Researcher: The target is a metal-dependent hydrolase from Halobacteria: MRFTLLGTGDVLGVPPPFQTLADANAAARRRRCGALIETETTTLLLDVPPEFRDGIRQADVGSVDAAFVTHWHHDHVGGIDDLALTARFLDIPLYLTATAQDRFAQEKPYLTDSVAIRNLMHGEPVTVGDIEITPIPVAHDRPECDTLAFRLETGTETMVYAPDFENWCPDMPGGKMYTNADLAVLEATPAIAPELLSSDVPTPDPVTKAAASRTVLTHLNEYMLGKSTATLEAMAAEEGYELGEDFASYTA

The starting nanobody, numbered sequentially along its chain, is: QVQLQESGGGLVQAGGSLRLSCAASGSIFSIKLMGWYRQAPGKQRELVAHSLSSGITVYADSVKGRFTISRDNAKNTVYLQMNSLKPEDTAVYYCNALIADNKNIIDNYWGQGTQVTVSS

Modeller: All structures and binding effects here are computed predictions, not experimental measurements.

Researcher: Up, down or flat: predicted binding after L52I and V58I, both in CDR2?

Modeller: Flat, so the starting design remains the template. The binder's Leu52 rests against Glu233 and Ala234 in a target helix, while isoleucine keeps only Ala234. Position 58 meets the target's Ala234 and Glu238 either way, and the binder's Asn104 loses contact with target Ala248. Together, these similar aliphatic side chains seem tolerated.

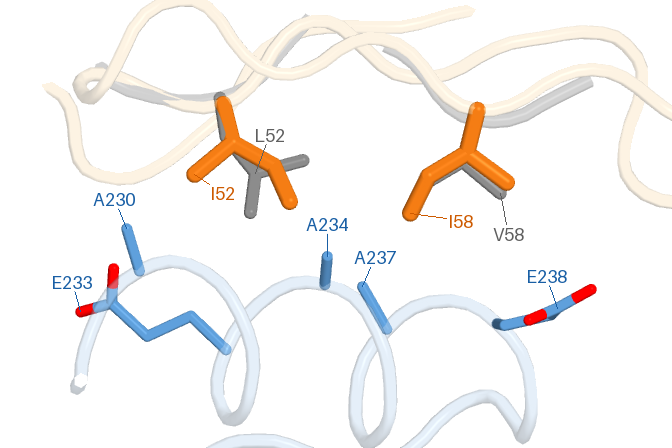
L52I and V58I near target Ala230, Glu233, Ala234, Ala237 and Glu238, with old side chains gray, new ones orange and target residues blue. The close-ups each come from a single predicted structure, whose polar contacts are dashed; a bond that most other predictions lack is treated as absent in the text.

Researcher: What's I56V, also in CDR2, likely to do to binding?

Modeller: Likely diminish it. Ile56 covers the target's Ala230 and Ala234, whereas valine only grazes Ala234. Alanines protrude so little that the binder probably has to supply the reach.

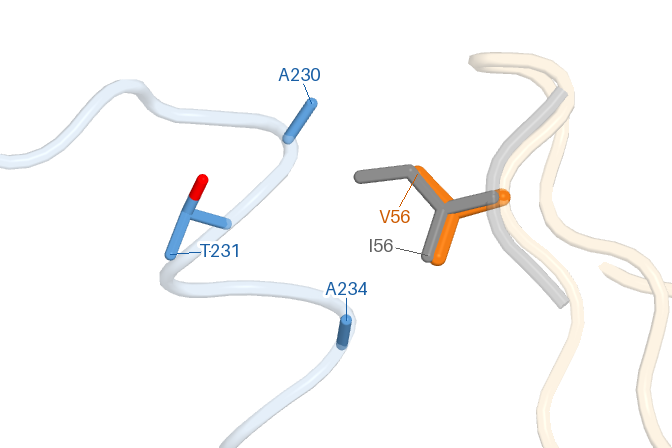
I56V with target Ala230, Thr231 and Ala234.

Researcher: Do S54G in CDR2 and N108D in CDR3 together reduce predicted affinity?

Modeller: Yes, sharply. Ser54 skims the target's Ala230, and Asn108 lies lightly against its Arg214 and Glu242. The mutant has no reliable docked position. A new negative charge near Glu242 could be unfavorable, but this pair alone cannot assign blame.

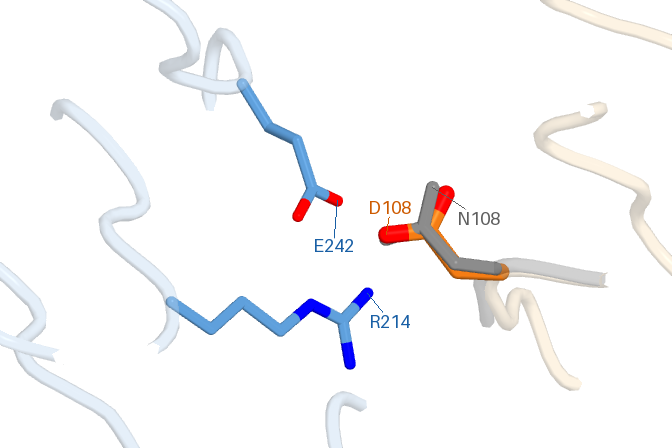
N108D, laid onto the template's pose, with target Arg214 and Glu242.

Researcher: Is the L52F mutant worth pursuing for binding?

Modeller: No, it is predicted to bind far worse, with no dependable pose. Leucine fits against the target's Glu233 and Ala234, and a rigid aromatic ring may be too bulky there.

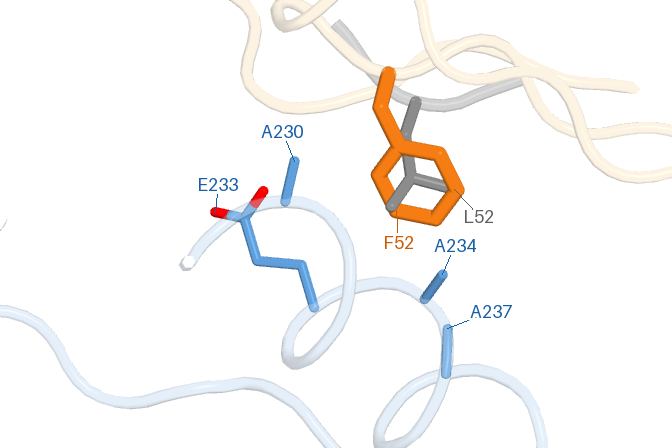
L52F with target Ala230, Glu233, Ala234 and Ala237.

Researcher: Is predicted binding up, down or flat after D107E in CDR3?

Modeller: Flat, and the template stays. Asp107 forms a salt bridge with the target's Arg214, while the longer glutamate only brushes Arg214 and Thr251. That suggests the bridge contributes little.

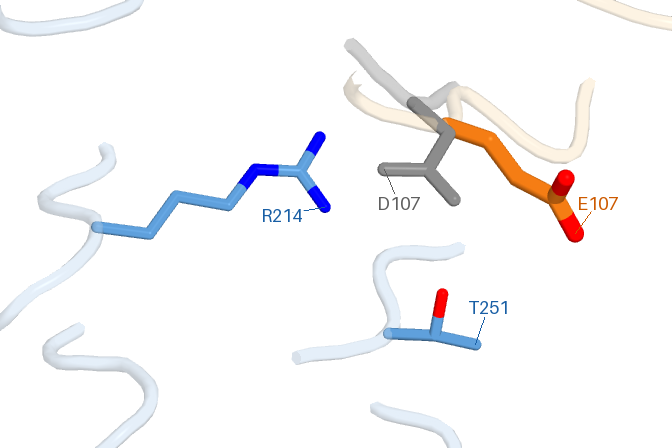
D107E with target Arg214 and Thr251.

Researcher: What should L98N in CDR3 do to binding?

Modeller: It should weaken it greatly. Leu98 lies against Glu242 in a target loop, and with asparagine no convincing pose emerges. Glutamate has a nonpolar stem, which leucine presumably covers better than a short polar amide can.

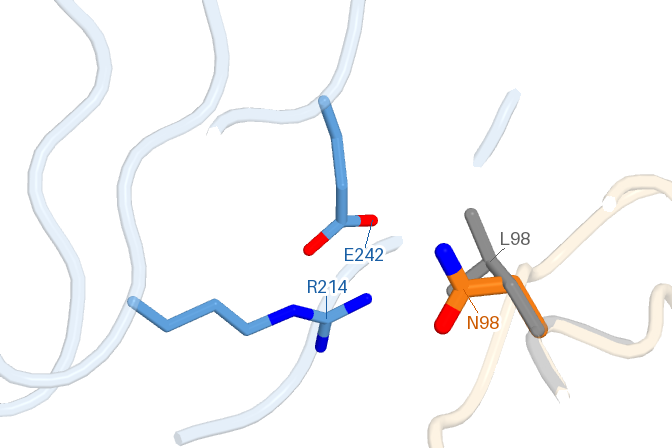
L98N, laid onto the template's pose, with target Arg214 and Glu242.

Researcher: Does S54G on its own lower predicted affinity?

Modeller: Yes, though less than when paired with N108D, which suggests the aspartate added harm. Serine's faint contact with target Ala230 hardly explains why the pose becomes uncertain. Glycine may make CDR2 too flexible.

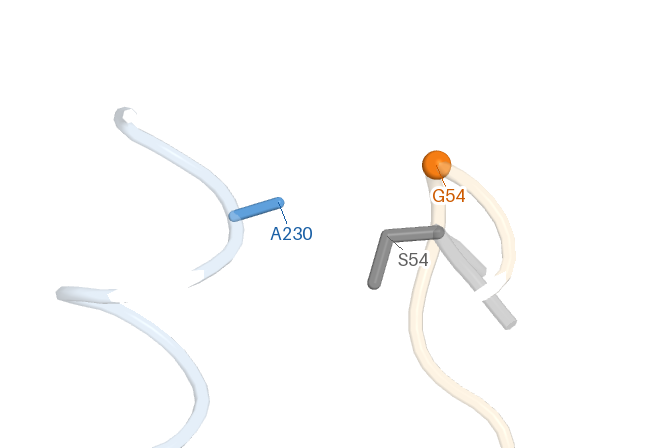
S54G with target Ala230.

Researcher: Is S54W worth pursuing for binding?

Modeller: No, its modelled binding is much worse, and the mutant cannot be placed with confidence. Where serine just reaches the target's Ala230, tryptophan may not fit. Serine could offer both small size and more backbone restraint than glycine.

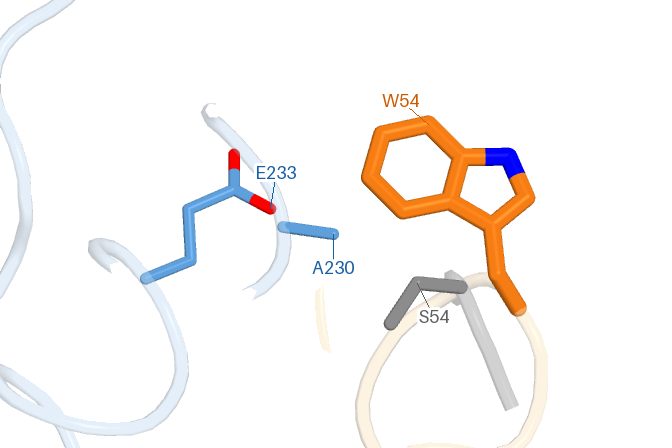
S54W, laid onto the template's pose, with target Ala230 and Glu233.

Researcher: Up, down or flat: predicted binding after N108Q?

Modeller: Up by a wide margin, making this the template. Asparagine only grazes the target's Arg214 and Glu242, but glutamine settles against Arg214, probably helped by its extra methylene. The binder's His50 gains a hydrogen bond to the backbone of target Ala237, which the binder's Leu52 now also contacts. Meanwhile, the binder's Asn104 loses its hydrogen bond to the backbone of target Phe247, and Asp107 loses its salt bridge. The benefit may come from the whole interface reseating.

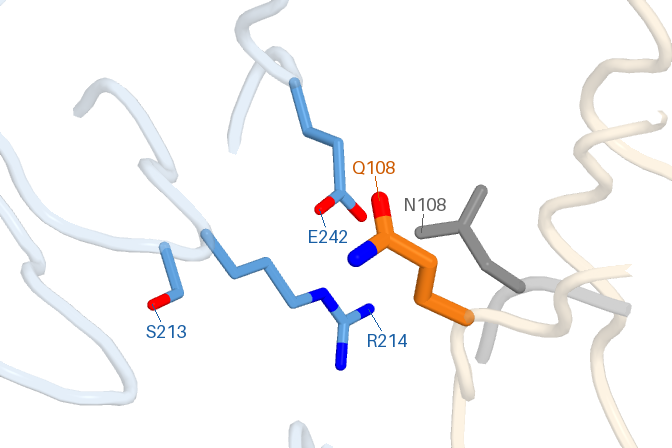
N108Q with target Ser213, Arg214 and Glu242.

Researcher: What's L33P in CDR1 likely to do to binding?

Modeller: Likely diminish it severely, leaving no trustworthy pose. Leu33 has only a glancing contact with target Ala237, too little to explain this. Proline restricts the backbone and lacks an amide hydrogen, so it may distort the binder itself.

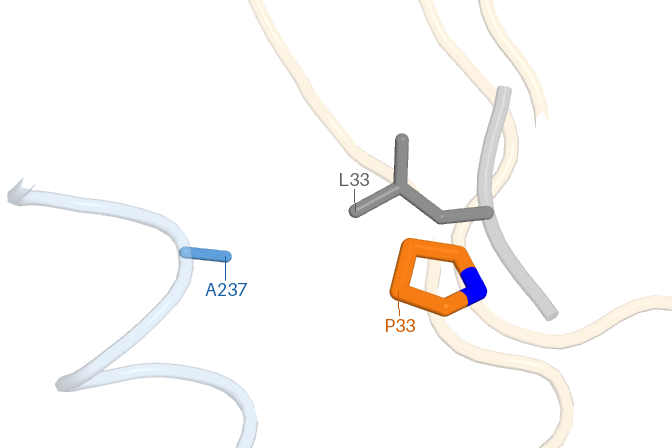
L33P with target Ala237.

Researcher: Does A100R in CDR3 reduce the binder's predicted affinity?

Modeller: No, it raises it, and the substitution joins the template. Ala100 has no lasting target contact, whereas arginine reaches the target's Glu245 in a salt bridge. A long, positive side chain plausibly suits this acidic loop. The binder's Asn104 regains its bond to target Phe247, and the binder's Asp107 recovers its bridge to target Arg214 and hydrogen-bonds to the backbone of target Thr251.

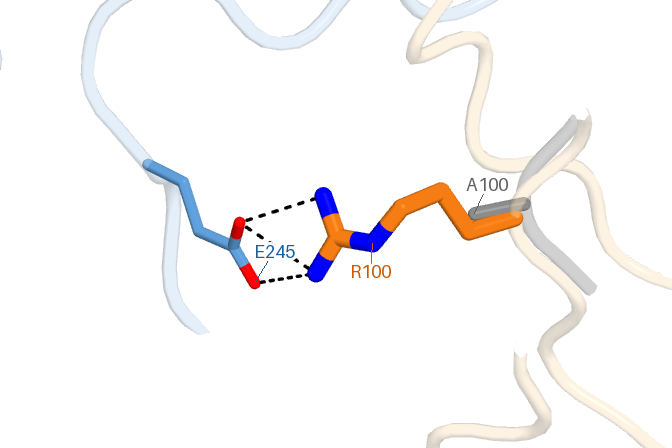
A100R with target Glu245.

Researcher: Is a mutant with K103N and D107Y, both in CDR3, worth pursuing?

Modeller: Yes, it is predicted to bind better and becomes the template. Position 103 makes no steady target contact before or after. Tyr107 gives up aspartate's salt bridge to target Arg214 and hydrogen bonds to target Thr251, merely brushing both residues. The contacts don't explain the gain, and neither substitution can be credited alone.

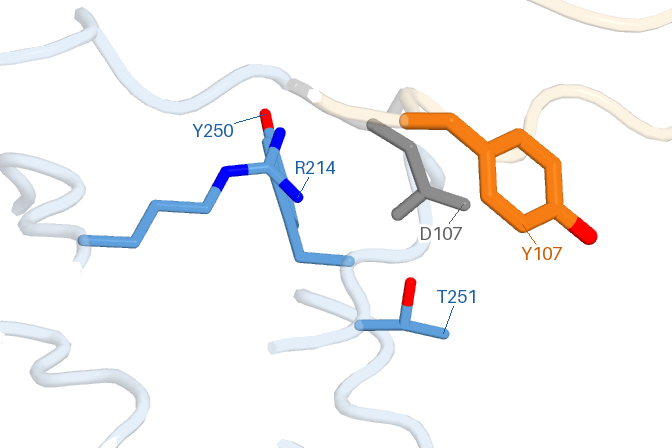
D107Y with target Arg214, Tyr250 and Thr251.

Researcher: Up, down or flat: expected binding after L98W and I105P in CDR3?

Modeller: Far down, with no credible pose. Leu98 normally contacts the target's Glu242, and Ile105 its Arg2 and Ser249. Tryptophan might crowd the loop, or proline might disturb the backbone hydrogen bonds that the binder's Asn104 and Ile106 make with Ser249. The two effects cannot be separated.

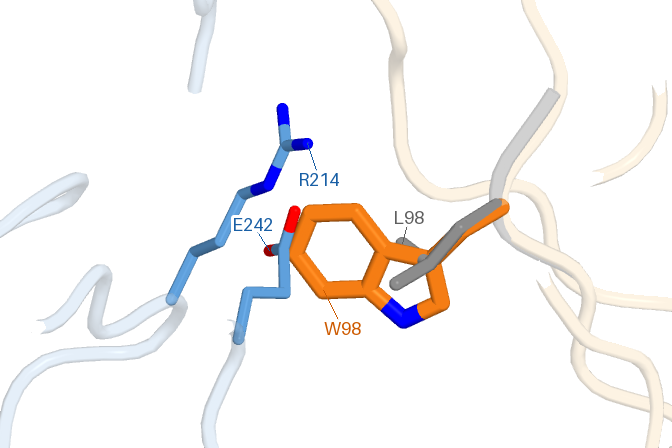
L98W, laid onto the template's pose, with target Arg214 and Glu242.

Researcher: What's L52Y likely to do to binding?

Modeller: Likely weaken it a great deal. Leu52 spans the target's Glu233, Ala234 and Ala237, and tyrosine misses Ala234. The binder's His50 also loses its hydrogen bond and packing with Ala237, and its framework Leu47 loses target Glu238. As with phenylalanine, the ring seems too large, perhaps prying neighbors off the helix.

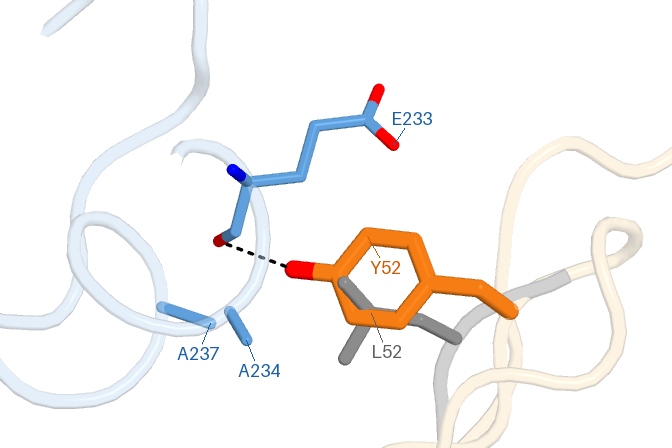
L52Y with target Glu233, Ala234 and Ala237.

Researcher: Does L52T reduce predicted affinity?

Modeller: Yes. Of leucine's three target partners, threonine keeps only Ala234. The binder's Lys32 gains a hydrogen bond to the backbone of target Leu243, apparently without compensating. Since isoleucine was tolerated alongside V58I, this position seems to favor a medium-sized aliphatic side chain.

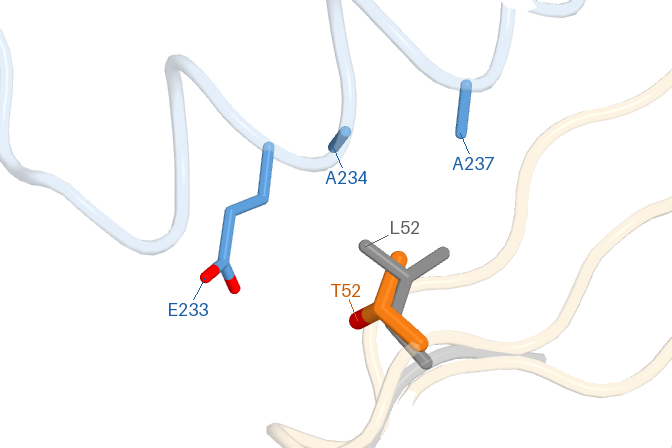
L52T with target Glu233, Ala234 and Ala237.

Researcher: Is I56M worth pursuing?

Modeller: Not for binding; the prediction is about unchanged, so the template keeps isoleucine. Methionine retains the target's Ala230 and Ala234 and adds Thr231. The binder's Lys32 bonds to the backbone of target Leu243 and its Val58 picks up target Ala237, but its Leu52 loses Ala234. Length beyond isoleucine seems to bring no net benefit.

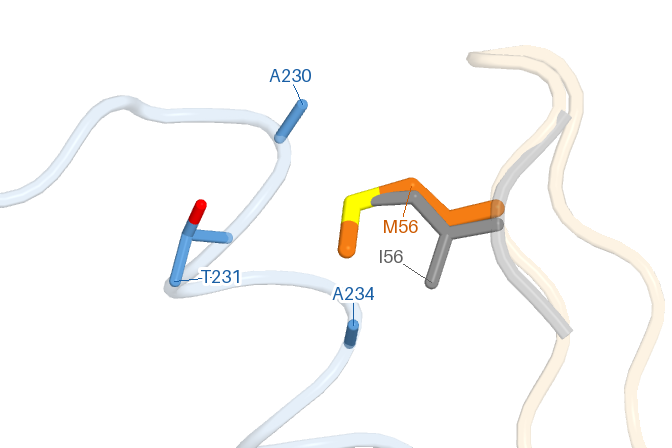
I56M with target Ala230, Thr231 and Ala234.

Researcher: Up, down or flat: predicted binding after I105R?

Modeller: Down. Arginine still lies against the target's Arg2 and Ser249, as isoleucine does, but it brings a positive charge close to Arg2. Repulsion is the likely cost.

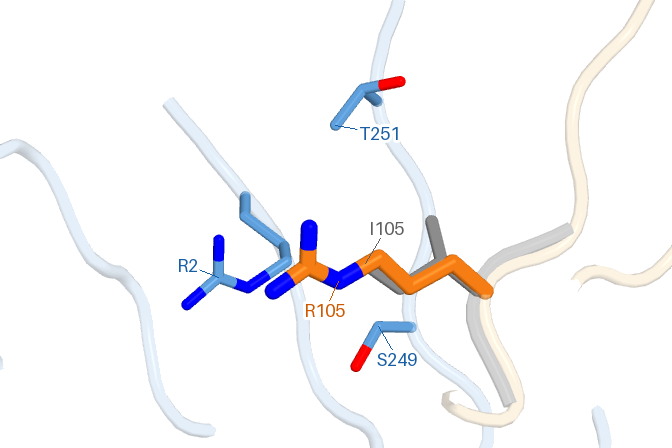
I105R with target Arg2, Ser249 and Thr251.

Researcher: Which design comes out best overall?

Modeller: The template carrying A100R, K103N, D107Y and N108Q, which has a confidently modelled interface and far better predicted binding than the start: QVQLQESGGGLVQAGGSLRLSCAASGSIFSIKLMGWYRQAPGKQRELVAHSLSSGITVYADSVKGRFTISRDNAKNTVYLQMNSLKPEDTAVYYCNALIRDNNNIIYQYWGQGTQVTVSS

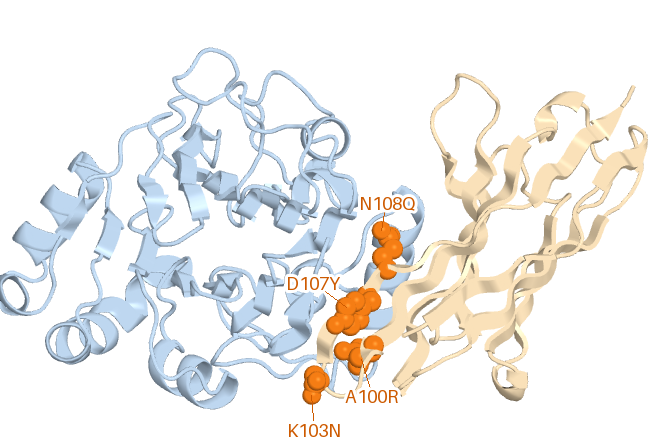
The final complex, with the target pale blue, the binder pale orange and side chains that differ from the start as orange spheres.

Researcher: What does this target want from a binder?

Modeller: Against the target's helix, from Ala230 to Glu238, the predictions favor aliphatic side chains: leucine at binder position 52, isoleucine or methionine at 56, and valine at 58. The binder's Leu47 and His50 add contacts there, and serine is preferred at 54.

The target's acidic residues suit positive partners, with the binder's Lys32 bridging to Glu233 and Glu245, and its Arg100 to Glu245. Target Glu242 is covered by the binder's Leu98.

Along the target's strands, the binder's Asn104 and Ile106 pair backbone to backbone with Ser249, its uncharged Ile105 sits by Arg2, and its Gln108 rests on Arg214. A salt bridge from binder position 107 appears dispensable.

In the binder, the predictions argue against aromatics or threonine at 52, valine at 56, glycine or tryptophan at 54, proline at 33, asparagine at 98, probably aspartate at 108, and a positive charge at 105.